The starting design, a 63-residue minibinder, had no reliably predicted position on its target, a nucleoside 2-deoxyribosyltransferase from Alphaproteobacteria.

Target sequence: MKNRPTIYFAAPLFNDRERAFNTKVAHELERYAEVFLPQRDGELLSELIQNGMTASLAERRIFRADALAMRNSDLLVAILDGAHIDEAVAFEIGFACGLNCCCVGLQTDTRRALPSGNNPMIGQSLHRIFPELEALYDWVTCWSAEWFATNLRSTA

Starting binder: RLDLDRRNSLFGYDPDAPDDENERRVARSPHARAAGAFYAWYFAERGDRERSERYLRLALEAR

Co-folded model of the target and the binder:
Amino acid sequence: MKNRPTIYFAAPLFNDRERAFNTKVAHELERYAEVFLPQRDGELLSELIQNGMTASLAERRIFRADALAMRNSDLLVAILDGAHIDEAVAFEIGFACGLNCCCVGLQTDTRRALPSGNNPMIGQSLHRIFPELEALYDWVTCWSAEWFATNLRSTA
Amino acid sequence: RLDLDRRNSLFGYDPDAPDDENERRVARSPHARAAGAFYAWYFAERGDRERSERYLRLALEAR
Repeated sequence: MKNRPTIYFAAPLFNDRERAFNTKVAHELERYAEVFLPQRDGELLSELIQNGMTASLAERRIFRADALAMRNSDLLVAILDGAHIDEAVAFEIGFACGLNCCCVGLQTDTRRALPSGNNPMIGQSLHRIFPELEALYDWVTCWSAEWFATNLRSTA
Repeated sequence: RLDLDRRNSLFGYDPDAPDDENERRVARSPHARAAGAFYAWYFAERGDRERSERYLRLALEAR
């Protein structure tokens, strides 16, 4: 019953600041789309292991669930901020791009404002990179509206 | 309501303005295609087929 576009939220989630930021952005994006937020909607490795699953099996299960979520998404939104782009975020961008899922990034962190920009594998996989949240929100607002236009039925 | 506020601001739509004025505002918006598509859906979901059709036409003509 897909009546709304869907977004996979690709972001580092290793501390309270990252998780709080991701929650804030995901909540705003949820005004325009259904959002899969891994820290909220995904499974936790520690919990799977505590419940008796081997680490290898738990890791495989998490990967398969996240890969399915990306396969089912119309857009991937990647948080590129940090001294380095998180390695899982970089993988998710490449994976989604290979699935022909549109990918966009947010990069507010000026530490990596280089003349050459980001690594070209990452940069060329992203349709757009936004320097601030309001630009991302405006773009997603338009993107979501155009998704509905693509899915309007003709009555002819 | 809150979901509509950003879209109205971005697309130039004023809920207190007459329909014909809003159609002109949307048509002149730098986001005319997106705006027209959204209001076409919005009014269709609410049973206003005539406004929905007019906004859909605006969106298609913006391309």

Structures and binding changes alike were computed, not measured, and reflect a model's assessment of each interface. Each candidate carried replacements in the parent sequence, the best binder so far, and these were kept only if predicted binding improved.

With leucine in place of the binder's loop residue His31, the target was predicted to be engaged worse than by the parent sequence. Neither version docked convincingly, so contacts offered no explanation.

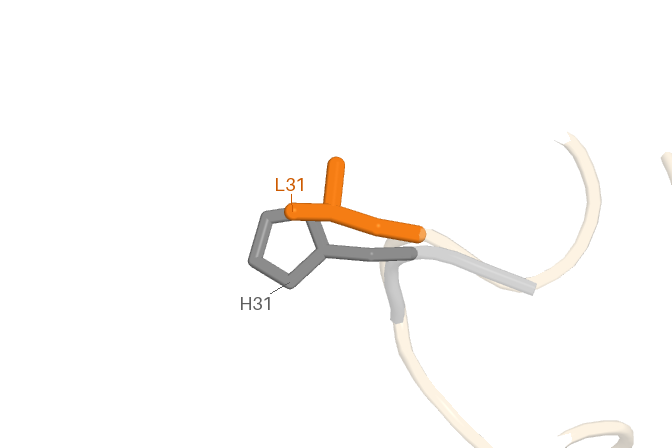
Leucine (orange) in place of His31 (gray), with the old binder laid onto the new pose and no target residue (blue elsewhere) close enough to draw. Here and below, any dashes link polar atoms that lie close in one sampled model; the text counts only contacts that most of the models share.

For the candidate with aspartate in place of Arg6, arginine in place of Phe11 and glycine in place of Ala40, predicted affinity declined. These changes to the first and third helices left the binder's placement uncertain.

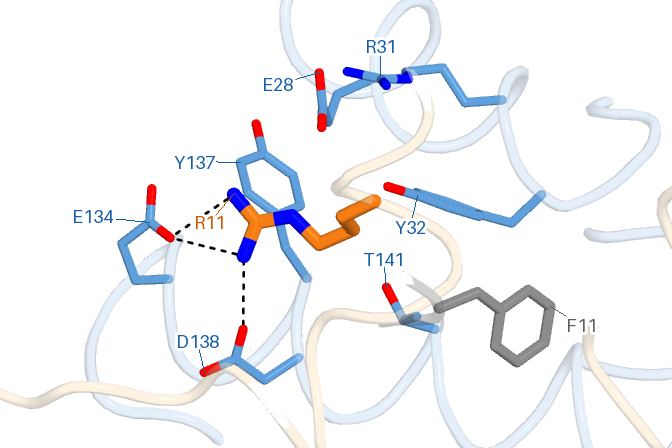
Arginine in place of Phe11 near target Tyr32, Tyr137 and Asp138, with the old binder laid onto the new pose.

Phenylalanine in place of Leu2, proline in place of Asp3 and tyrosine in place of Phe38 appeared to impair modelled binding. Altering the opening loop and third helix again gave no dependable interface to interpret.

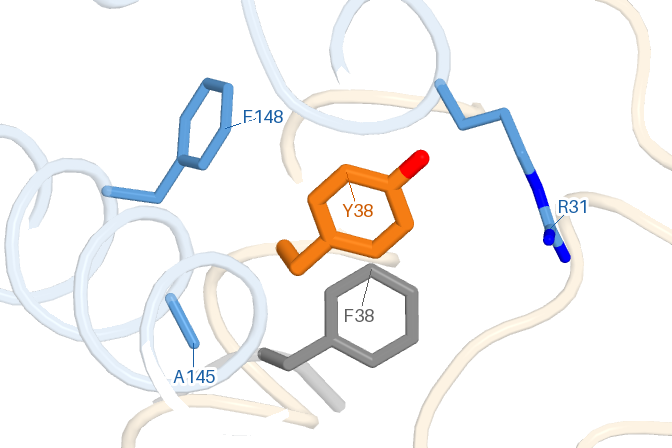
Tyrosine in place of Phe38, with target Arg31, Ala145 and Phe148.

Phenylalanine in place of Arg7, arginine in place of Ala27 and leucine in place of Arg33 greatly strengthened predicted binding, and all three were carried forward. The binder now took a defined position against a helical surface of the target. Phe7, in its first helix, lay against target Tyr32, Thr141 and Ala145, an uncharged patch that plausibly suited an aromatic ring better than arginine. Arg27, in the second helix, made no lasting target contact, and Leu33, in the third, only grazed target Glu146. The contacts pointed to Phe7, although it was not introduced alone.

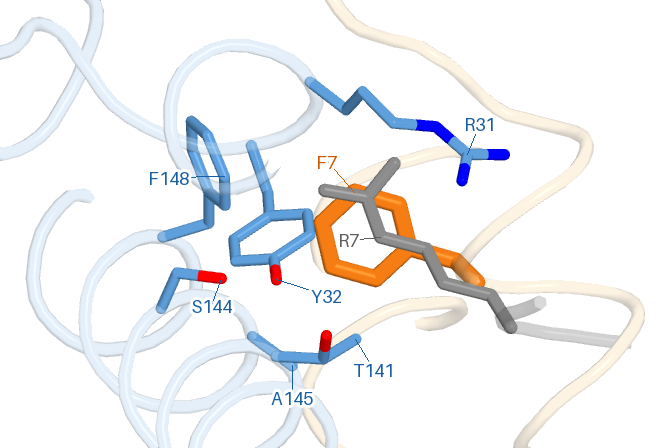
Phenylalanine in place of Arg7, with target Tyr32, Thr141 and Ala145.

Compared with the new parent sequence, the candidate with tyrosine in place of Phe7 ranked about equally for predicted binding, so Phe7 stayed. The ring kept its partners, and its hydroxyl hydrogen-bonded to target Ser144. Perhaps offsetting this, binder Leu2 left target Tyr32, and binder Arg6 lost its hydrogen bond to the backbone of target Tyr137.

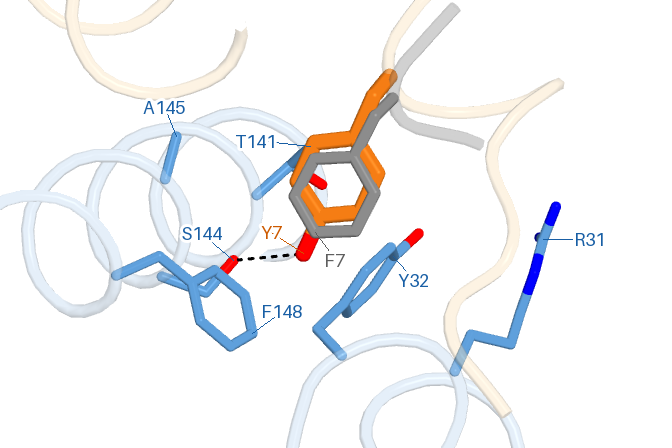
Tyrosine in place of Phe7, with target Tyr32, Thr141, Ser144 and Ala145.

With serine in place of Arg6 and valine in place of both Phe38 and Trp41, computed affinity fell sharply, and the placement became unreliable. Arg6 had rested against target Arg31, Tyr32 and Tyr137, with a salt bridge to Asp138 and hydrogen bonds to Thr141 and the Tyr137 backbone. The two third-helix aromatics had covered target Ala145, Phe148 and Leu152. The shorter side chains probably could not span these surfaces.

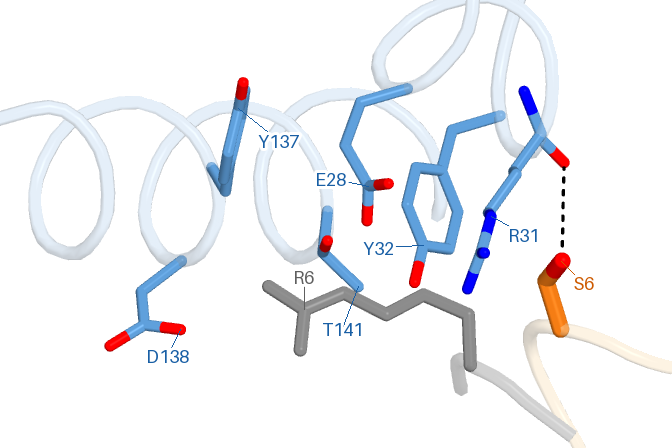
Serine in place of Arg6, with target Tyr137, Asp138 and Thr141.

With proline in place of Phe11, arginine in place of Ala40 and tryptophan in place of Ala44, the target was engaged far worse in the model, and no clear docking survived. Phe11 had contacted target Ala145, while both alanines had only skimmed target Leu152. Proline may have distorted the first helix, or the larger residues may have crowded the third.

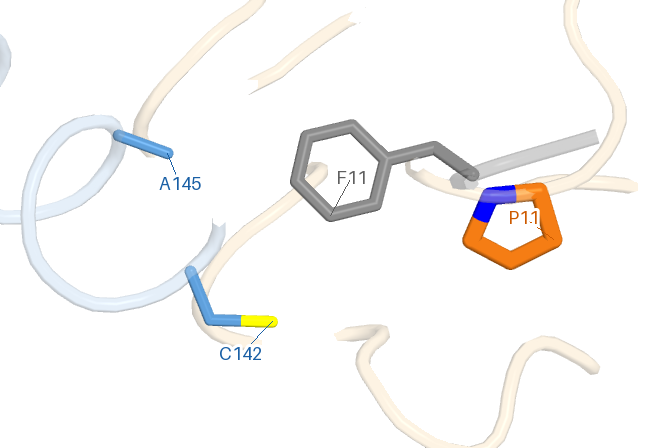
Proline in place of Phe11, overlaid on the parent's pose, with target Cys142 and Ala145.

For the candidate with arginine in place of Leu2, serine in place of Asp3 and phenylalanine in place of Trp41, predicted affinity declined steeply, leaving no trustworthy complex. Leu2 had touched target Tyr32 and Phe148, Asp3 had formed a salt bridge with target Arg31, and Trp41 had met target Phe148 and Leu152. Both nonpolar contact and charge pairing were probably disrupted.

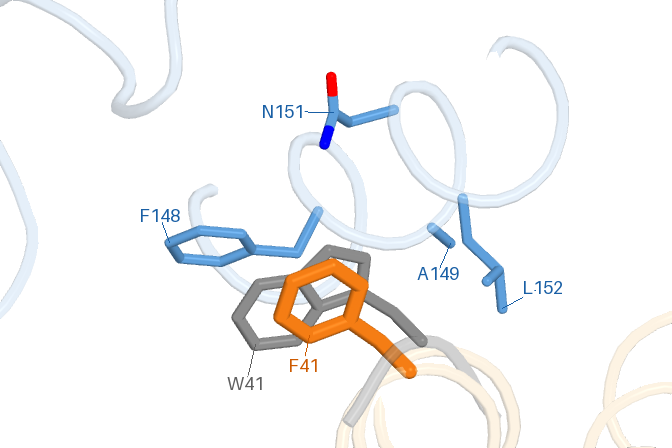
Phenylalanine in place of Trp41, with target Phe148 and Leu152.

Aspartate in place of Phe7, glycine in place of Ala34 and alanine in place of Arg49 appeared to impair modelled binding severely, and the binder lost its defined position. A carboxylate would be costly to bury where Phe7 had sat, and glycine could loosen the third helix where Ala34 had met target Cys142 and Glu146. Arg49, in the fourth helix, had made no consistent target contact.

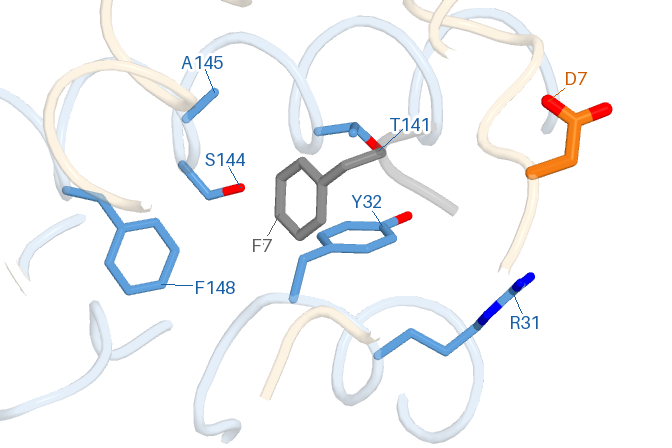
Aspartate in place of Phe7, overlaid on the parent's pose, with target Tyr32, Thr141 and Ala145.

Lysine in place of both Arg1 and Leu56, with glycine in place of Asp3, greatly weakened predicted binding. Binder position 1 remained peripheral and position 56 uninvolved. Gly3 kept a backbone hydrogen bond to target Arg31 but lost the aspartate's packing and salt bridge, and binder Arg6 lost its hydrogen bonds to target Tyr137 and Thr141. These losses may have outweighed gains that included a salt bridge from binder Asp5 to target Arg31.

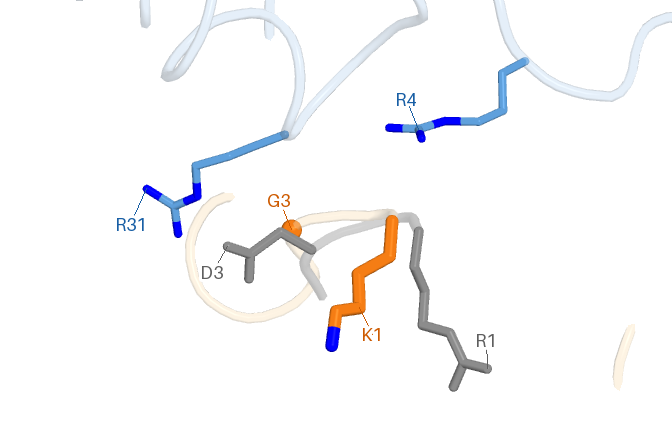
Lysine in place of Arg1 and glycine in place of Asp3, with target Arg4 and Arg31.

Against the parent sequence, the candidate with glutamine in place of Arg6, leucine in place of Phe7 and aspartate in place of Ala34 ranked far lower for predicted binding. It could not be placed with confidence. It removed the charge paired with target Asp138, gave up an aromatic ring and put an acid where alanine had touched target Glu146, any of which could have hurt.

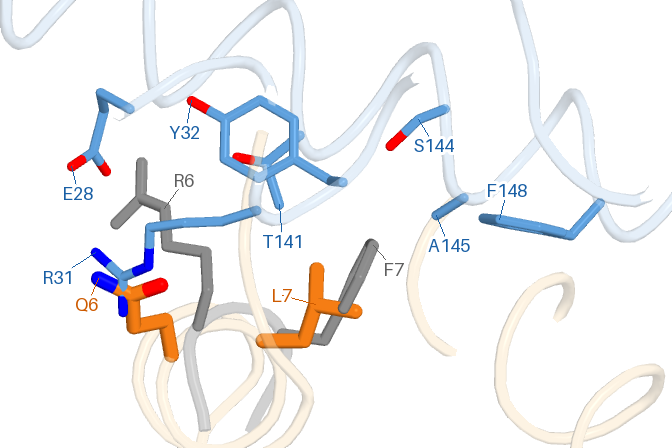
Glutamine in place of Arg6 and leucine in place of Phe7, overlaid on the parent's pose, with target Arg31, Tyr32 and Thr141.

With tyrosine in place of His31, computed affinity dropped sharply. Both rings lay against target Cys142. Binder Arg6 and Phe7 gained some packing, while the contact of Leu2 with target Tyr32 and the hydrogen bond from Arg6 to target Tyr137 disappeared. The Tyr7 candidate had tolerated those same losses, so the contacts did not explain the drop.

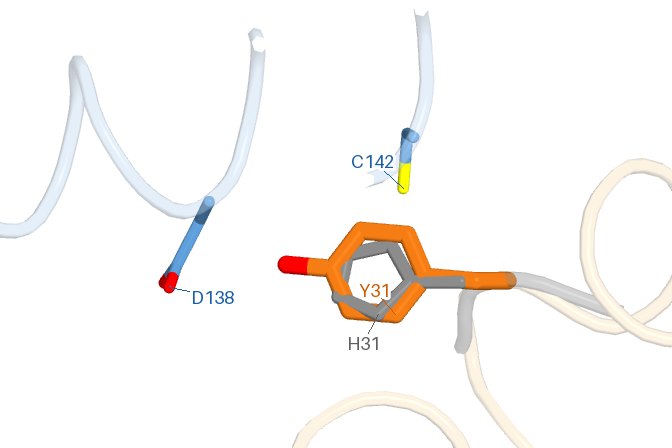
Tyrosine in place of His31, with target Asp138 and Cys142.

With leucine in place of Arg6, aspartate in place of Glu21 and tyrosine in place of Ala34, predicted engagement was far worse and the docking uncertain. Leucine could not reproduce the arginine's polar bonds, and tyrosine may have been too bulky against target Cys142 and Glu146. Glu21, in the second helix, had had no stable target partner.

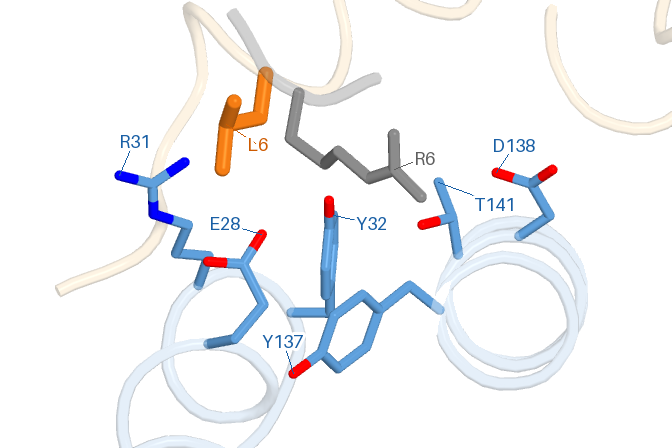
Leucine in place of Arg6, with target Tyr32, Asp138 and Thr141.

For the candidate with arginine in place of Leu33, predicted affinity improved, making it the parent sequence. Restoring the original residue turned a glancing contact with target Glu146 into a salt bridge, the likely source of the gain, and binder Arg6 added packing against target Thr141. Leucine had evidently been unnecessary to the earlier triple replacement.

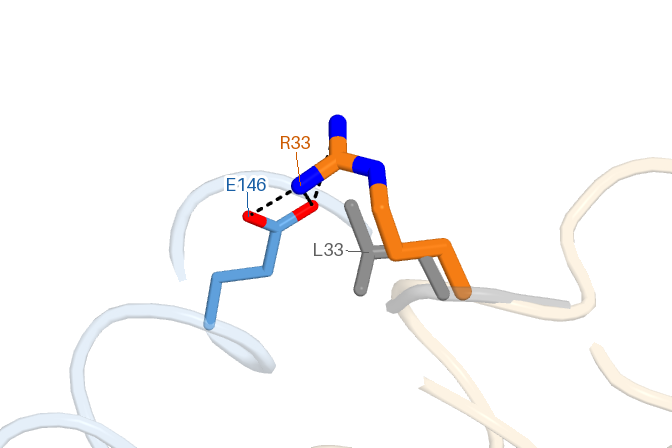
Arginine in place of Leu33, with target Glu146.

Lysine in place of His31, phenylalanine in place of Trp41 and arginine in place of Glu61 appeared to impair modelled binding badly, leaving no credible interface. His31 had contacted target Cys142 and Trp41 target Phe148, which made them likelier causes than Glu61, a fourth-helix residue without a regular target contact.

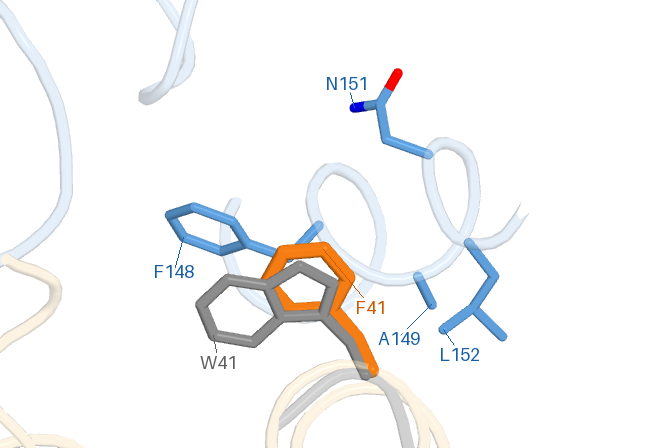
Phenylalanine in place of Trp41, overlaid on the parent's pose, with target Phe148 and Leu152.

Glutamine in place of Leu2, phenylalanine in place of Arg6 and leucine in place of Ala40 greatly weakened predicted binding and left the pose unresolved. Glutamine presumably suited target Phe148 less well than leucine, and phenylalanine could not form the polar bonds to target Asp138 and Thr141. Ala40 had only brushed target Leu152.

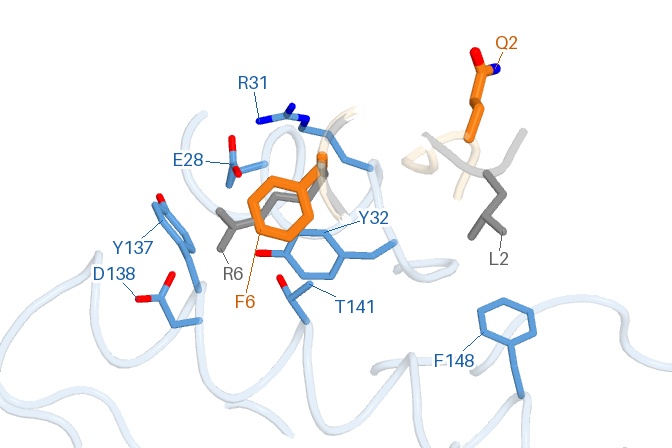
Phenylalanine in place of Arg6 and glutamine in place of Leu2, overlaid on the parent's pose, with target Tyr32, Asp138 and Phe148.

Against the parent sequence, the candidate with tyrosine in place of Phe38 ranked far lower for predicted binding. One added hydroxyl was enough to make the docking unreliable. Phe38 had nestled against target Ala145 and Phe148, a nonpolar spot that probably lacked either room or a partner for a polar group.

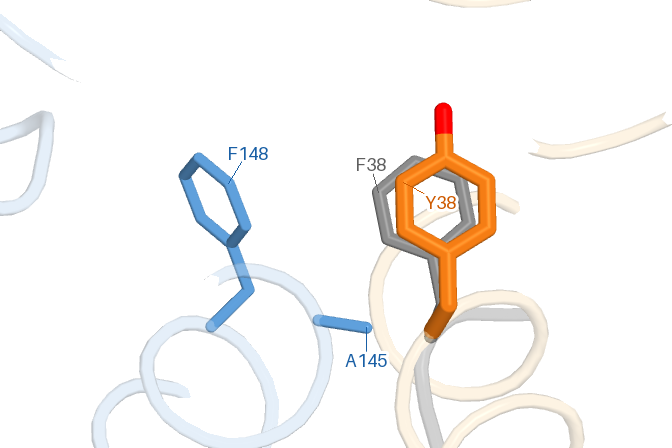
Tyrosine in place of Phe38, with target Ala145 and Phe148.

The best design overall was the candidate that restored Arg33. It differed from the start only by phenylalanine in place of Arg7 and arginine in place of Ala27, yet had a confidently modelled interface and far better predicted binding.

Final binder: RLDLDRFNSLFGYDPDAPDDENERRVRRSPHARAAGAFYAWYFAERGDRERSERYLRLALEAR

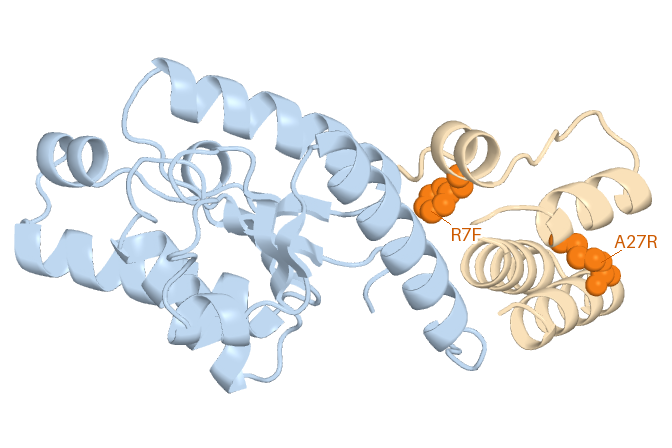
The final complex, with the target pale blue, the binder pale orange and the changed side chains, Phe7 and Arg27, as orange spheres.

The predictions favored an aromatic ring at binder position 7, either phenylalanine or tyrosine, against target Tyr32, Thr141, Ser144 and Ala145. Position 38 was less forgiving, with phenylalanine strongly preferred to tyrosine. Binder Leu2, Phe11 and Trp41 extended the nonpolar cover over target Ala145 and Phe148, while binder Leu10 lay against target Asp138 and Thr141.

Around this patch, the predictions favored complementary charges: binder Asp3 with target Arg31, binder Arg6 with target Asp138, and binder Arg33 with target Glu146. Arg6 also supplied hydrogen bonds, and small alanines at binder positions 34 and 37 sat close against target Glu146.

The clearest replacements to avoid were tyrosine at binder position 31 or 38 and leucine at 33. Losing Asp3 or Arg6, shrinking Trp41, placing a charge at position 7, putting proline in the first helix or replacing Ala34 also accompanied much poorer predicted binding, but only alongside other changes, so their individual costs remained unknown.